Editing a nanobody against a DUF2087 domain-containing protein

The target is a DUF2087 domain-containing protein from Alphaproteobacteria.

Target sequence: MREKLKQWVLQAVDHRGGKASIVDVARHIWAEHEAELKSAGDLFYTWQYDMRWAAQKLRDDGILAIDRNRHWVRAR

Starting nanobody, numbered sequentially along the chain: QVQLVESGGGLVQPGGRLRLSCAASGFTSPIIEMQWYRQSPGTERELVAAILIPIGTTDYGDSVKGRFTISRDNAKTTVYLEMNSLKPEDTATYYCSAIEFFTEYWGRGTQVTVSS

Co-folded model of the target and the binder:
């Protein structure tokens, strides 16, 4: 599930033009995947923490960056 | 009604210390994350520190790493910013924010001035 959140984070950032706040990404993921999140057991309670973990992994890999105002930004 | 109330700001000499507090009230759902941002006139606001409220994981802006520490109380409704080795460049209005699900709430800010 955490690998799927990486894809969802990137889709959300890309949908917003390559830069998005953490809250905007969370709203986008919820809007697109609410039913899956509601039916996923523990993920319903943890997905926003898992989302942040996923974004950090994307930053470690150089795919995302974070700006000084804490927005996620496509790096590549 | 949701409220975030900052306190602890003031005037301090270079090299000094301050402790800011942010008390959260009126939230009906668990707070996911609380943050400190700062802003000086004519600049964009910048992240100072953040803490994931349930698990305590922290993050810091590059300019304050090693000097500032964010923490939370046992009830997880108040966060603190311990500021050490203060510099004139730390002069700003410091804002607390909290993320509840999809909404980010902001306090009114507290002024920190570092000057001799």
């Amino acid at each position: 599930m955490r690998e799927k959140l990486k894809q969802w984070v990137l889709q959300a950032v890309d949908h917003r033009g390559g830069k998005a706040s953490i809250v905007d990404v969370a709203r986008h993921i919820w809007a697109e995947h609410e039913a899956e999140l509601k039916s996923a057991g523990d993920l319903f309670y943890t997905w926003q923490y898992d989302m942040r973990w996923a974004a950090q992994k994307l930053r470690d890999d150089g795919i995302l960056a974070i700006d000084r105002n804490r927005h996620w930004v496509r790096a590549r | 009604q949701v409220q975030l109330v900052e306190s602890g700001g003031g005037l301090v000499q270079p090299g000094g210390r301050l402790r800011l507090s942010c008390a959260a009230s009126g939230f009906t759902s668990p707070i996911i994350e609380m943050q400190w941002y700062r802003q000086s006139p004519g600049t964009e606001r910048e992240l100072v520190a953040a803490i994931l409220i349930p698990i305590g994981t922290t993050d810091y802006g590059d300019s304050v790493k090693g000097r500032f520490t964010i923490s939370r109380d046992n009830a997880k409704t108040t966060v603190y910013l311990e500021m050490n080795s203060l510099k004139p460049e730390d002069t700003a209005t410091y804002y607390c924010s909290a993320i509840e699900f999809f909404t980010e709430y902001w306090g009114r800010g507290t002024q920190v001035t570092v000057s001799s």

Every structure and binding outcome here comes from prediction, and none has been measured.

1. Q: How does I99W look for binding? A: Very poor; predicted binding deteriorates sharply. In the starting nanobody, our first template, Ile99 of CDR3 rests against Val23 on a target helix. With tryptophan there, the binder has no reliable placement on the target. The large ring probably does not fit where two compact hydrophobic side chains met, so the template keeps Ile99.

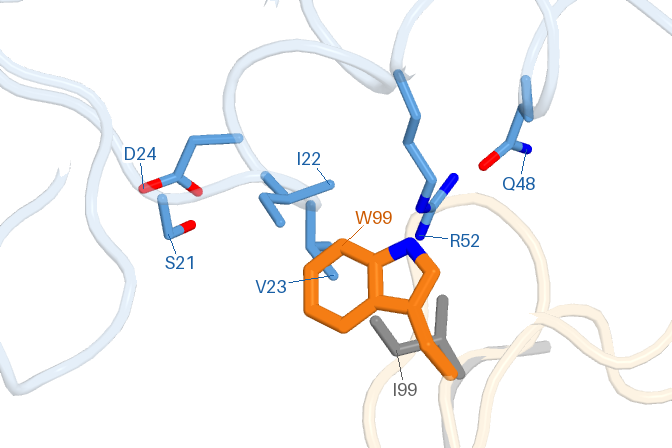
I99W laid onto the template's pose near target Val23, Gln48 and Arg52, with the old side chain gray, the new one orange and target residues blue. Each close-up shows one of several predicted models, with close polar atoms joined by dashes; the text follows the consensus of the predictions, so the two can differ.

2. Q: Is D59E expected to increase the binder's affinity for the target? A: Yes, an increase is expected. Asp59 in CDR2 only grazes target Arg70, whereas the binder's new Glu59 forms salt bridges with both Arg59 and Arg70 of the target. Glutamate carries the same negative charge on a side chain one carbon longer, which likely supplies the missing reach. This design becomes the template.

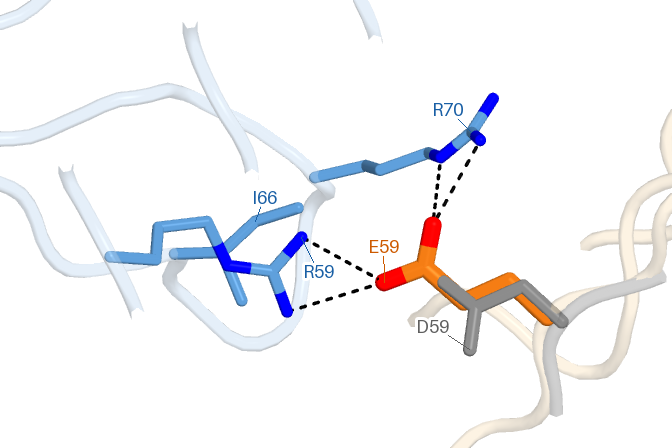
D59E with target Arg59, Ile66 and Arg70.

3. Q: If I32R went into the binder, would the complex be more or less stable? A: Far less stable, by prediction. Ile32 in CDR1 lies against Gln48 and Tyr49 on a target helix, and the arginine design finds no convincing way to dock. A long, positively charged side chain may be hard to accommodate so near target Arg52. Ile32 stays.

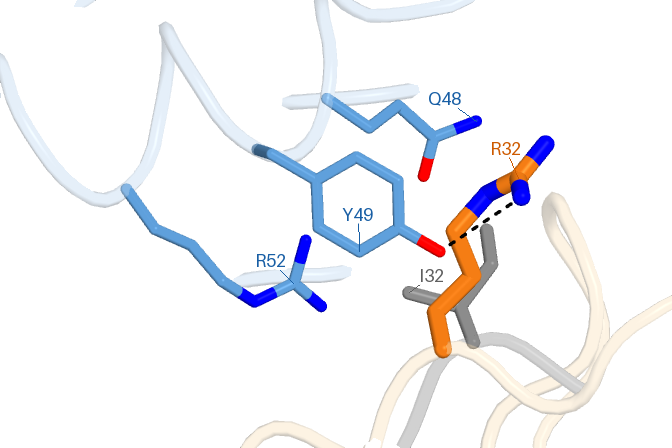
I32R with target Gln48, Tyr49 and Arg52.

4. Q: Does E33F improve binding to the target? A: No, it makes predicted binding much worse. Glu33 in CDR1 forms salt bridges with target Arg52 and Arg70. Phenylalanine can form neither, and the binder adopts a different pose, with the ring against target Gln48, Tyr49 and Arg52. That packing appears to be a poor substitute for paired charges, and the edit is dropped.

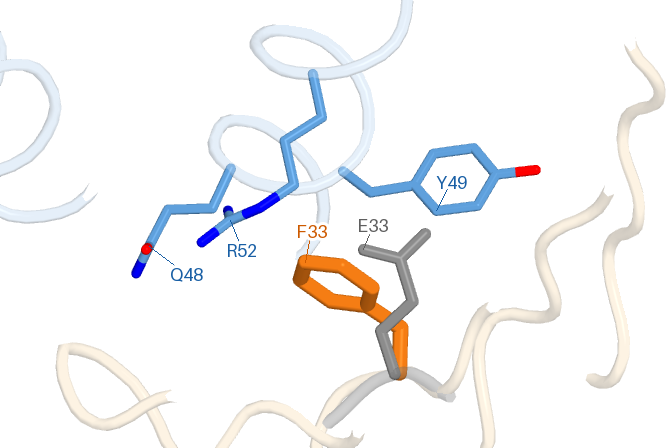
E33F, with the two binders overlaid, beside target Gln48, Tyr49 and Arg52.

5. Q: How does A50P look for binding? A: Very poor, with a steep fall in predicted binding. Ala50 in CDR2 makes only glancing contact with target Arg70, yet the proline design cannot be placed with confidence. So small a contact hardly explains the result. Proline restricts the backbone and removes an amide hydrogen, so it may distort the start of CDR2. The template keeps Ala50.

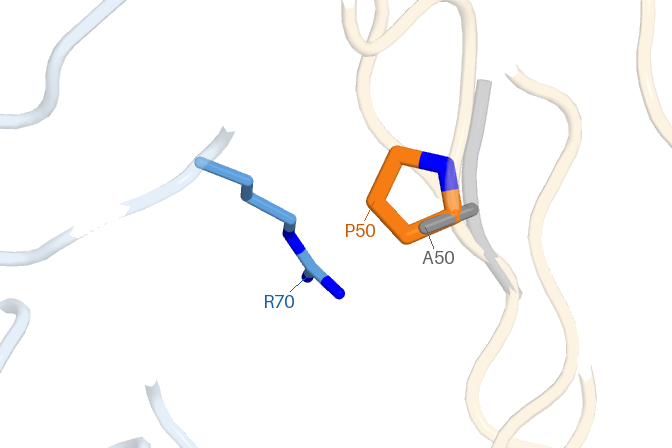
A50P laid onto the template's pose beside target Arg70.

6. Q: Is L52D expected to increase affinity? A: No; a large decrease is expected. Leu52 in CDR2 sits against target Tyr49 and Arg52, and with aspartate no dependable binding arrangement emerges. An acid near an arginine sounds attractive, but aspartate is costly to take out of water and probably offers too little surface for packing against the tyrosine. The edit is left out.

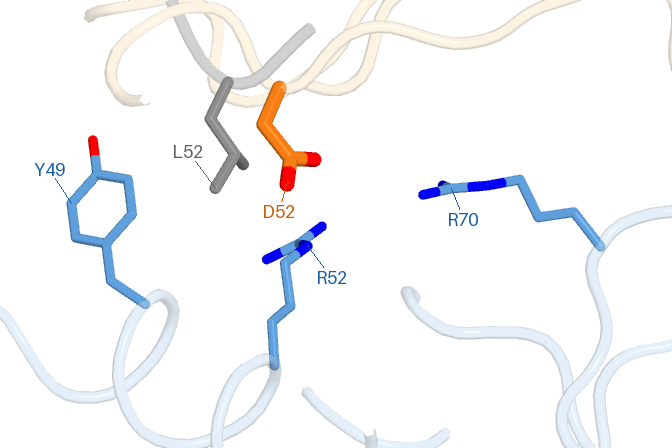
L52D with target Tyr49, Arg52 and Arg70.

7. Q: If F102L went into the binder, would the complex be more or less stable? A: More stable, in the model. Phe102 in CDR3 nestles against target Ala26, Arg27, Trp30 and Trp47, and its backbone hydrogen-bonds to Arg27. Leucine preserves all of this, while the binder's neighbouring Phe101 gains contact with target Trp30. The smaller side chain may let the loop settle more snugly against these helices. F102L joins D59E in the template.

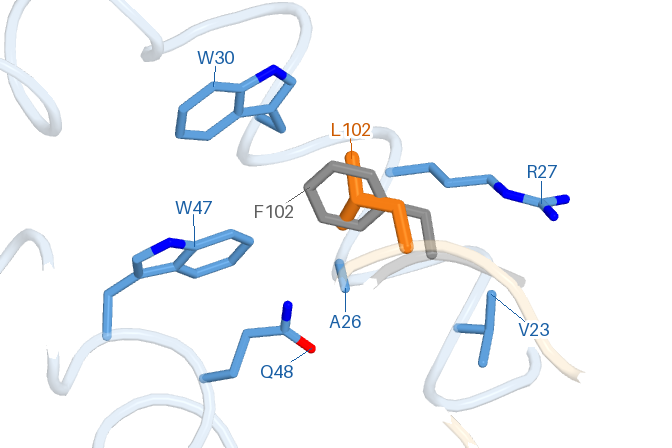
F102L with target Ala26, Arg27, Trp30 and Trp47.

8. Q: Does I32Y improve binding to the target? A: No, predicted binding gets worse. Tyrosine at this CDR1 position touches target Gln48 and Tyr49, just as isoleucine does. Elsewhere, however, binder Glu59 loses its salt bridge with target Arg59. The bulkier ring may nudge the binder enough to disturb that pairing, and the template retains Ile32.

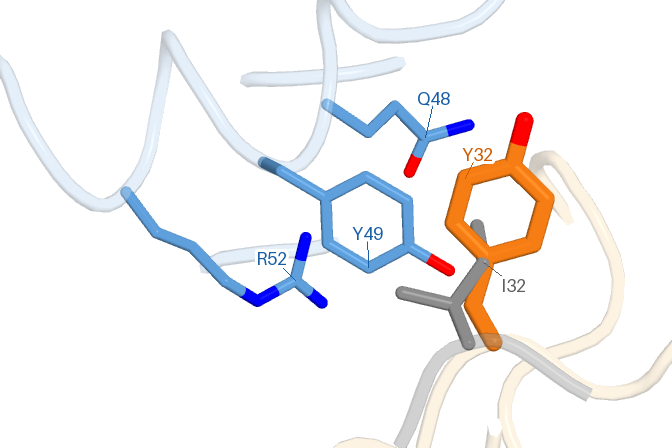
I32Y with target Gln48, Tyr49 and Arg52.

9. Q: How does L102R look for binding? A: Very poor; computed binding weakens greatly. Arginine in this CDR3 position keeps leucine's contacts with target Ala26, Arg27 and Trp30, including the backbone hydrogen bond, but loses target Trp47. It also brings a positive charge to a largely hydrophobic patch beside target Arg27, which likely adds to the cost. Leu102 stays.

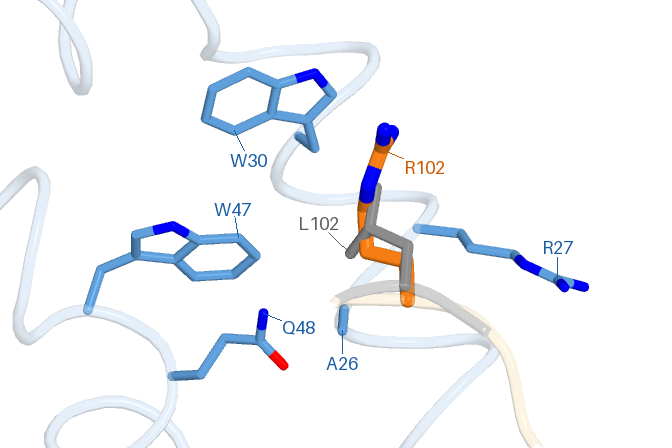
L102R with target Ala26, Arg27, Trp30 and Trp47.

10. Q: Is F101L expected to increase affinity? A: No; a decrease is expected. Phe101 in CDR3 leans on target Trp30 and hydrogen-bonds through its backbone to target Gln48. Leucine keeps only the hydrogen bond, and Arg45 in the binder's framework also loses its hydrogen bond to target Asn69. An aromatic ring seems better able to meet the tryptophan from here, so the swap that helps one position along is not adopted at this one.

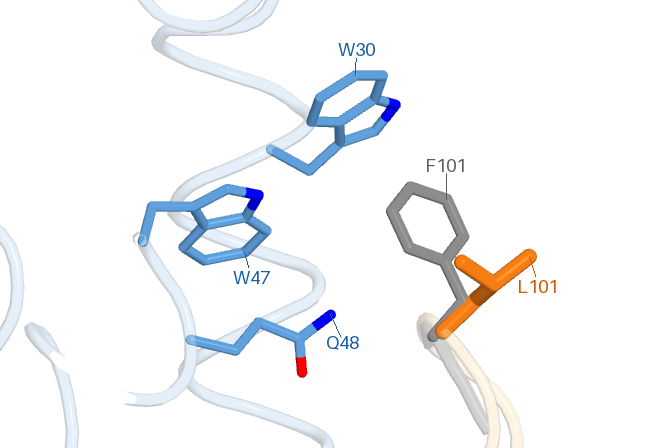
F101L with target Trp30, Trp47 and Gln48.

11. Q: If L52P went into the binder, would the complex be more or less stable? A: It is predicted to be less stable. Proline gives up leucine's packing against target Tyr49 and Arg52 and makes no consistent contact of its own. Next door in CDR2, Ile53 gains a backbone hydrogen bond to target Tyr49, but this apparently does not repay the loss. The template is unchanged.

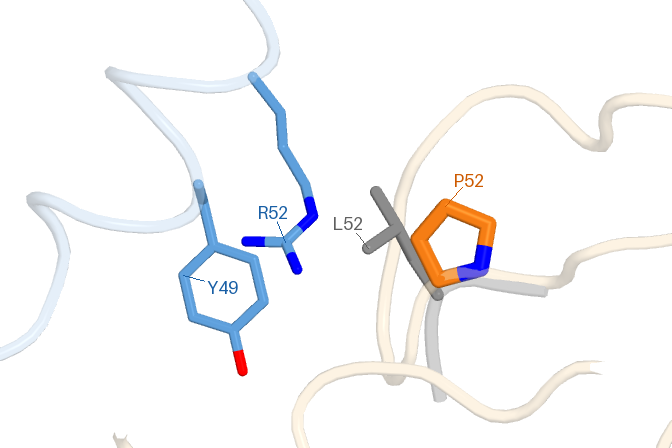
L52P with target Tyr49 and Arg52.

12. Q: Does E33L improve binding to the target? A: No, modelled binding is far worse. Leucine trades the CDR1 salt bridges to target Arg52 and Arg70 for packing against target Gln48 and Tyr49. The binder shifts, its Ile32 leaves those same two residues, and its Gln35 loses a hydrogen bond to target Arg70. Binder Glu44 picks up a salt bridge with target Arg59 and contacts with target Ala65 and Ile66, seemingly too little compensation. Glu33 stays.

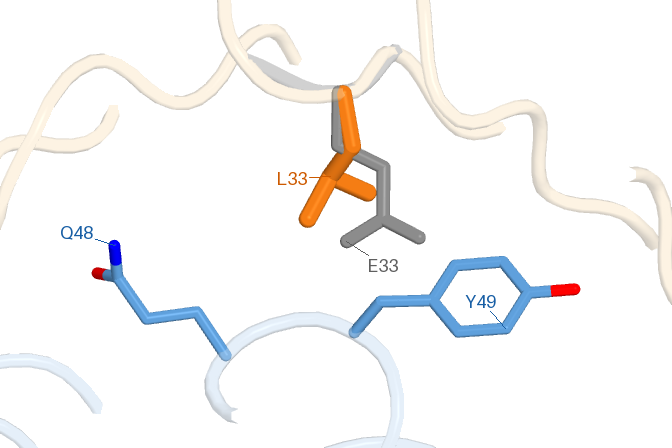
E33L, with the two binders overlaid, beside target Gln48 and Tyr49.

13. Q: How does L102Y look for binding? A: Poor; predicted binding deteriorates. Like leucine, tyrosine in this CDR3 position meets target Ala26, Arg27 and Trp30 and holds the backbone hydrogen bond to Arg27. As with arginine, though, contact with target Trp47 disappears. A large side chain with a polar tip may be unable to sit properly in this patch, so Leu102 remains.

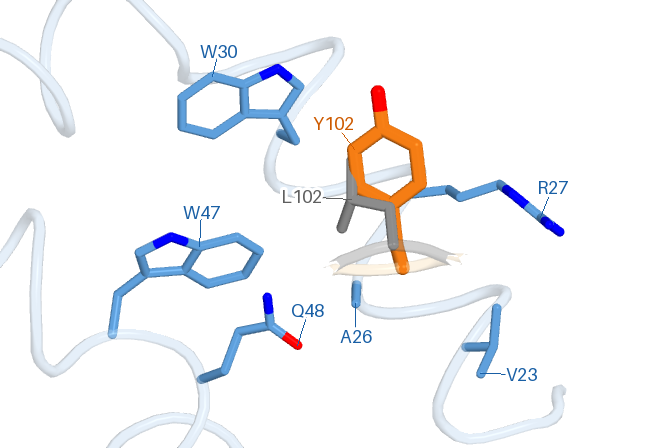
L102Y with target Ala26, Arg27, Trp30 and Trp47.

14. Q: Is L102P expected to increase affinity? A: No; little change is expected. Proline keeps the backbone hydrogen bond to target Arg27 but none of leucine's packing. Binder Phe101 takes up contacts with target Ala26, Arg27 and Trp47, while losing its backbone hydrogen bond to target Gln48. CDR3 appears to cover the same patch with a different residue, which could explain the even result. The template keeps Leu102.

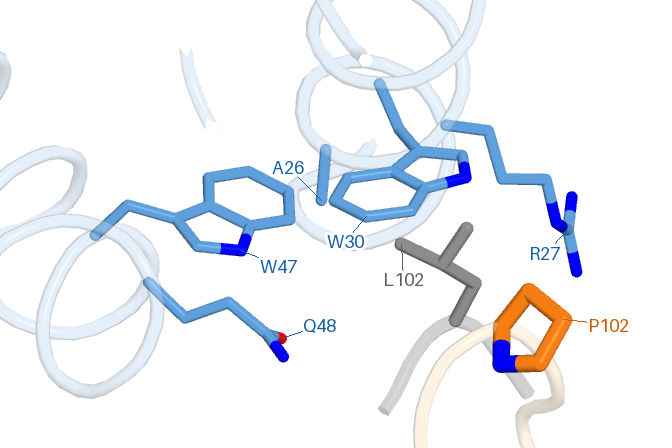
L102P with target Ala26, Arg27, Trp30, Trp47 and Gln48.

15. Q: If E33Q went into the binder, would the complex be more or less stable? A: Much less stable, by prediction. Glutamine touches target Tyr49 and hydrogen-bonds to its backbone, but the CDR1 salt bridges to target Arg52 and Arg70 are gone. The pose shifts, with the same gains at binder Glu44 and losses at binder Ile32 and Gln35 as in E33L. Since glutamine is nearly glutamate's shape, this points strongly to the negative charge as what matters. Glu33 is retained.

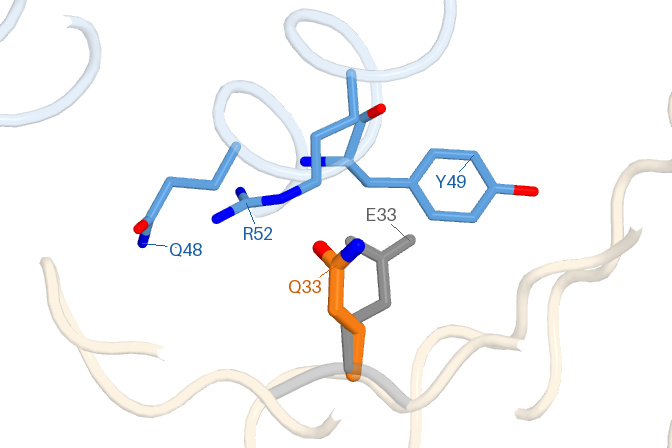
E33Q, with the two binders overlaid, beside target Gln48, Tyr49 and Arg52.

16. Q: Does L52Q improve binding to the target? A: Yes, predicted binding improves. Glutamine in this CDR2 position lies against target Tyr49 and Arg52, as leucine does, so the contacts alone do not explain the gain. It may combine enough length for packing with a neutral polar tip that suits these partly polar neighbours, a combination aspartate and proline lack. L52Q enters the template.

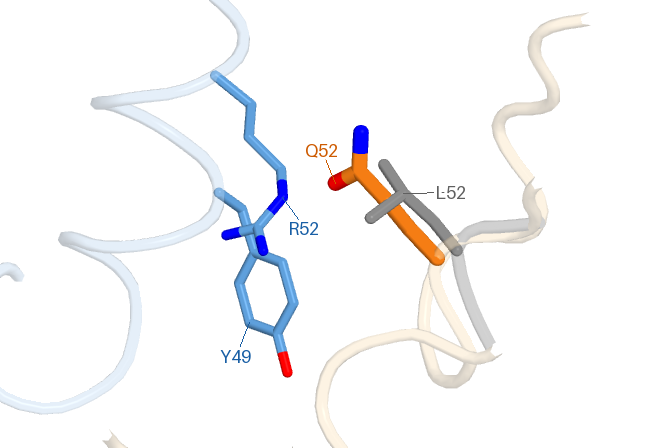
L52Q with target Tyr49 and Arg52.

17. Q: How does P54I look for binding? A: Unremarkable, with predicted binding about the same. Pro54 in CDR2 rests on target Tyr49, while isoleucine only brushes it. Loosening this contact at so little cost suggests that it is a minor part of the interface. With nothing gained, Pro54 stays.

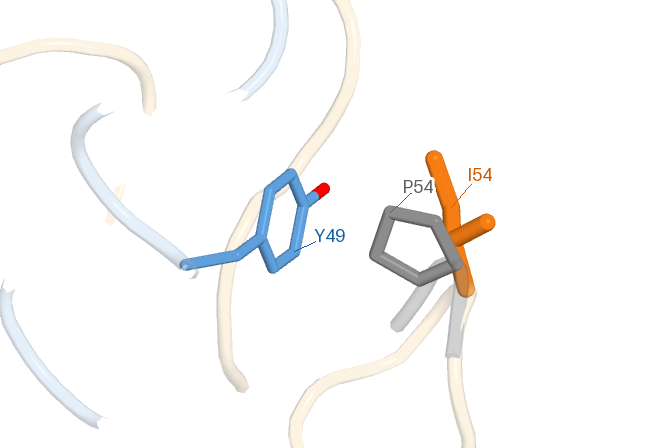
P54I with target Tyr49.

18. Q: Is I32W expected to increase affinity? A: No; a large decrease is expected. Tryptophan in CDR1 keeps isoleucine's contacts with target Gln48 and Tyr49 and adds target Arg52, so lost contacts are not the explanation. Taken with the arginine and tyrosine designs, the result suggests that this position has little room for a large side chain. The edit is dropped.

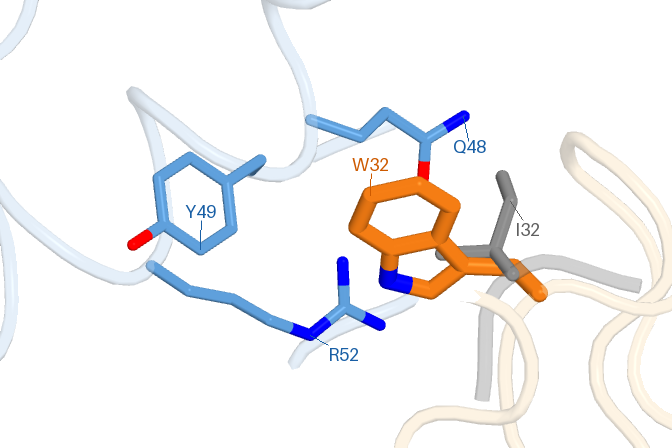
I32W with target Gln48, Tyr49 and Arg52.

The best design overall carries D59E, F102L and L52Q. It is predicted to bind far better than the starting nanobody, and its interface is modelled with confidence.

Final sequence: QVQLVESGGGLVQPGGRLRLSCAASGFTSPIIEMQWYRQSPGTERELVAAIQIPIGTTEYGDSVKGRFTISRDNAKTTVYLEMNSLKPEDTATYYCSAIEFLTEYWGRGTQVTVSS

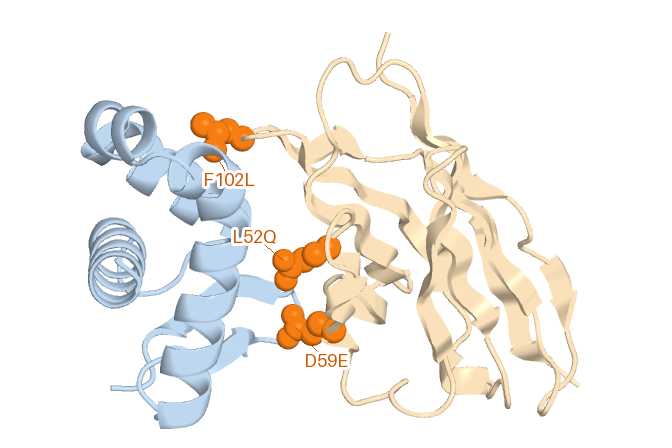
The whole final complex, with the target pale blue, the binder pale orange and the side chains changed by L52Q, D59E and F102L as orange spheres.

So what does this target want from a binder? The predictions first favor acidic side chains that can reach its arginines. Binder Glu33 pairs with target Arg52 and Arg70, and every uncharged replacement tried moves the binder and sharply weakens predicted binding. At binder position 59, glutamate is favored over the shorter aspartate and bridges target Arg59 and Arg70. Binder Gln35, Tyr37, Arg45, Glu46 and Leu47 also engage the target loop from Arg68 to Arg70, though no edit tests them.

The predictions also favor hydrophobic cover for the target patch formed by Ala26, Arg27, Trp30 and Trp47. An aromatic Phe101 beside a medium-sized Leu102 in the binder supplies it, and proline at 102 is tolerated, apparently because Phe101 fills in. Along target Gln48, Tyr49 and Arg52, the preferred binder residues are a compact Ile32 and a neutral, polar Gln52, while position 54 accepts either proline or isoleucine.

The binder edits to avoid, on these predictions, are those that remove the charge at 33, put large side chains at 32 or tryptophan at 99, introduce proline at 50 or 52, or place aspartate at 52, leucine at 101, or arginine or tyrosine at 102.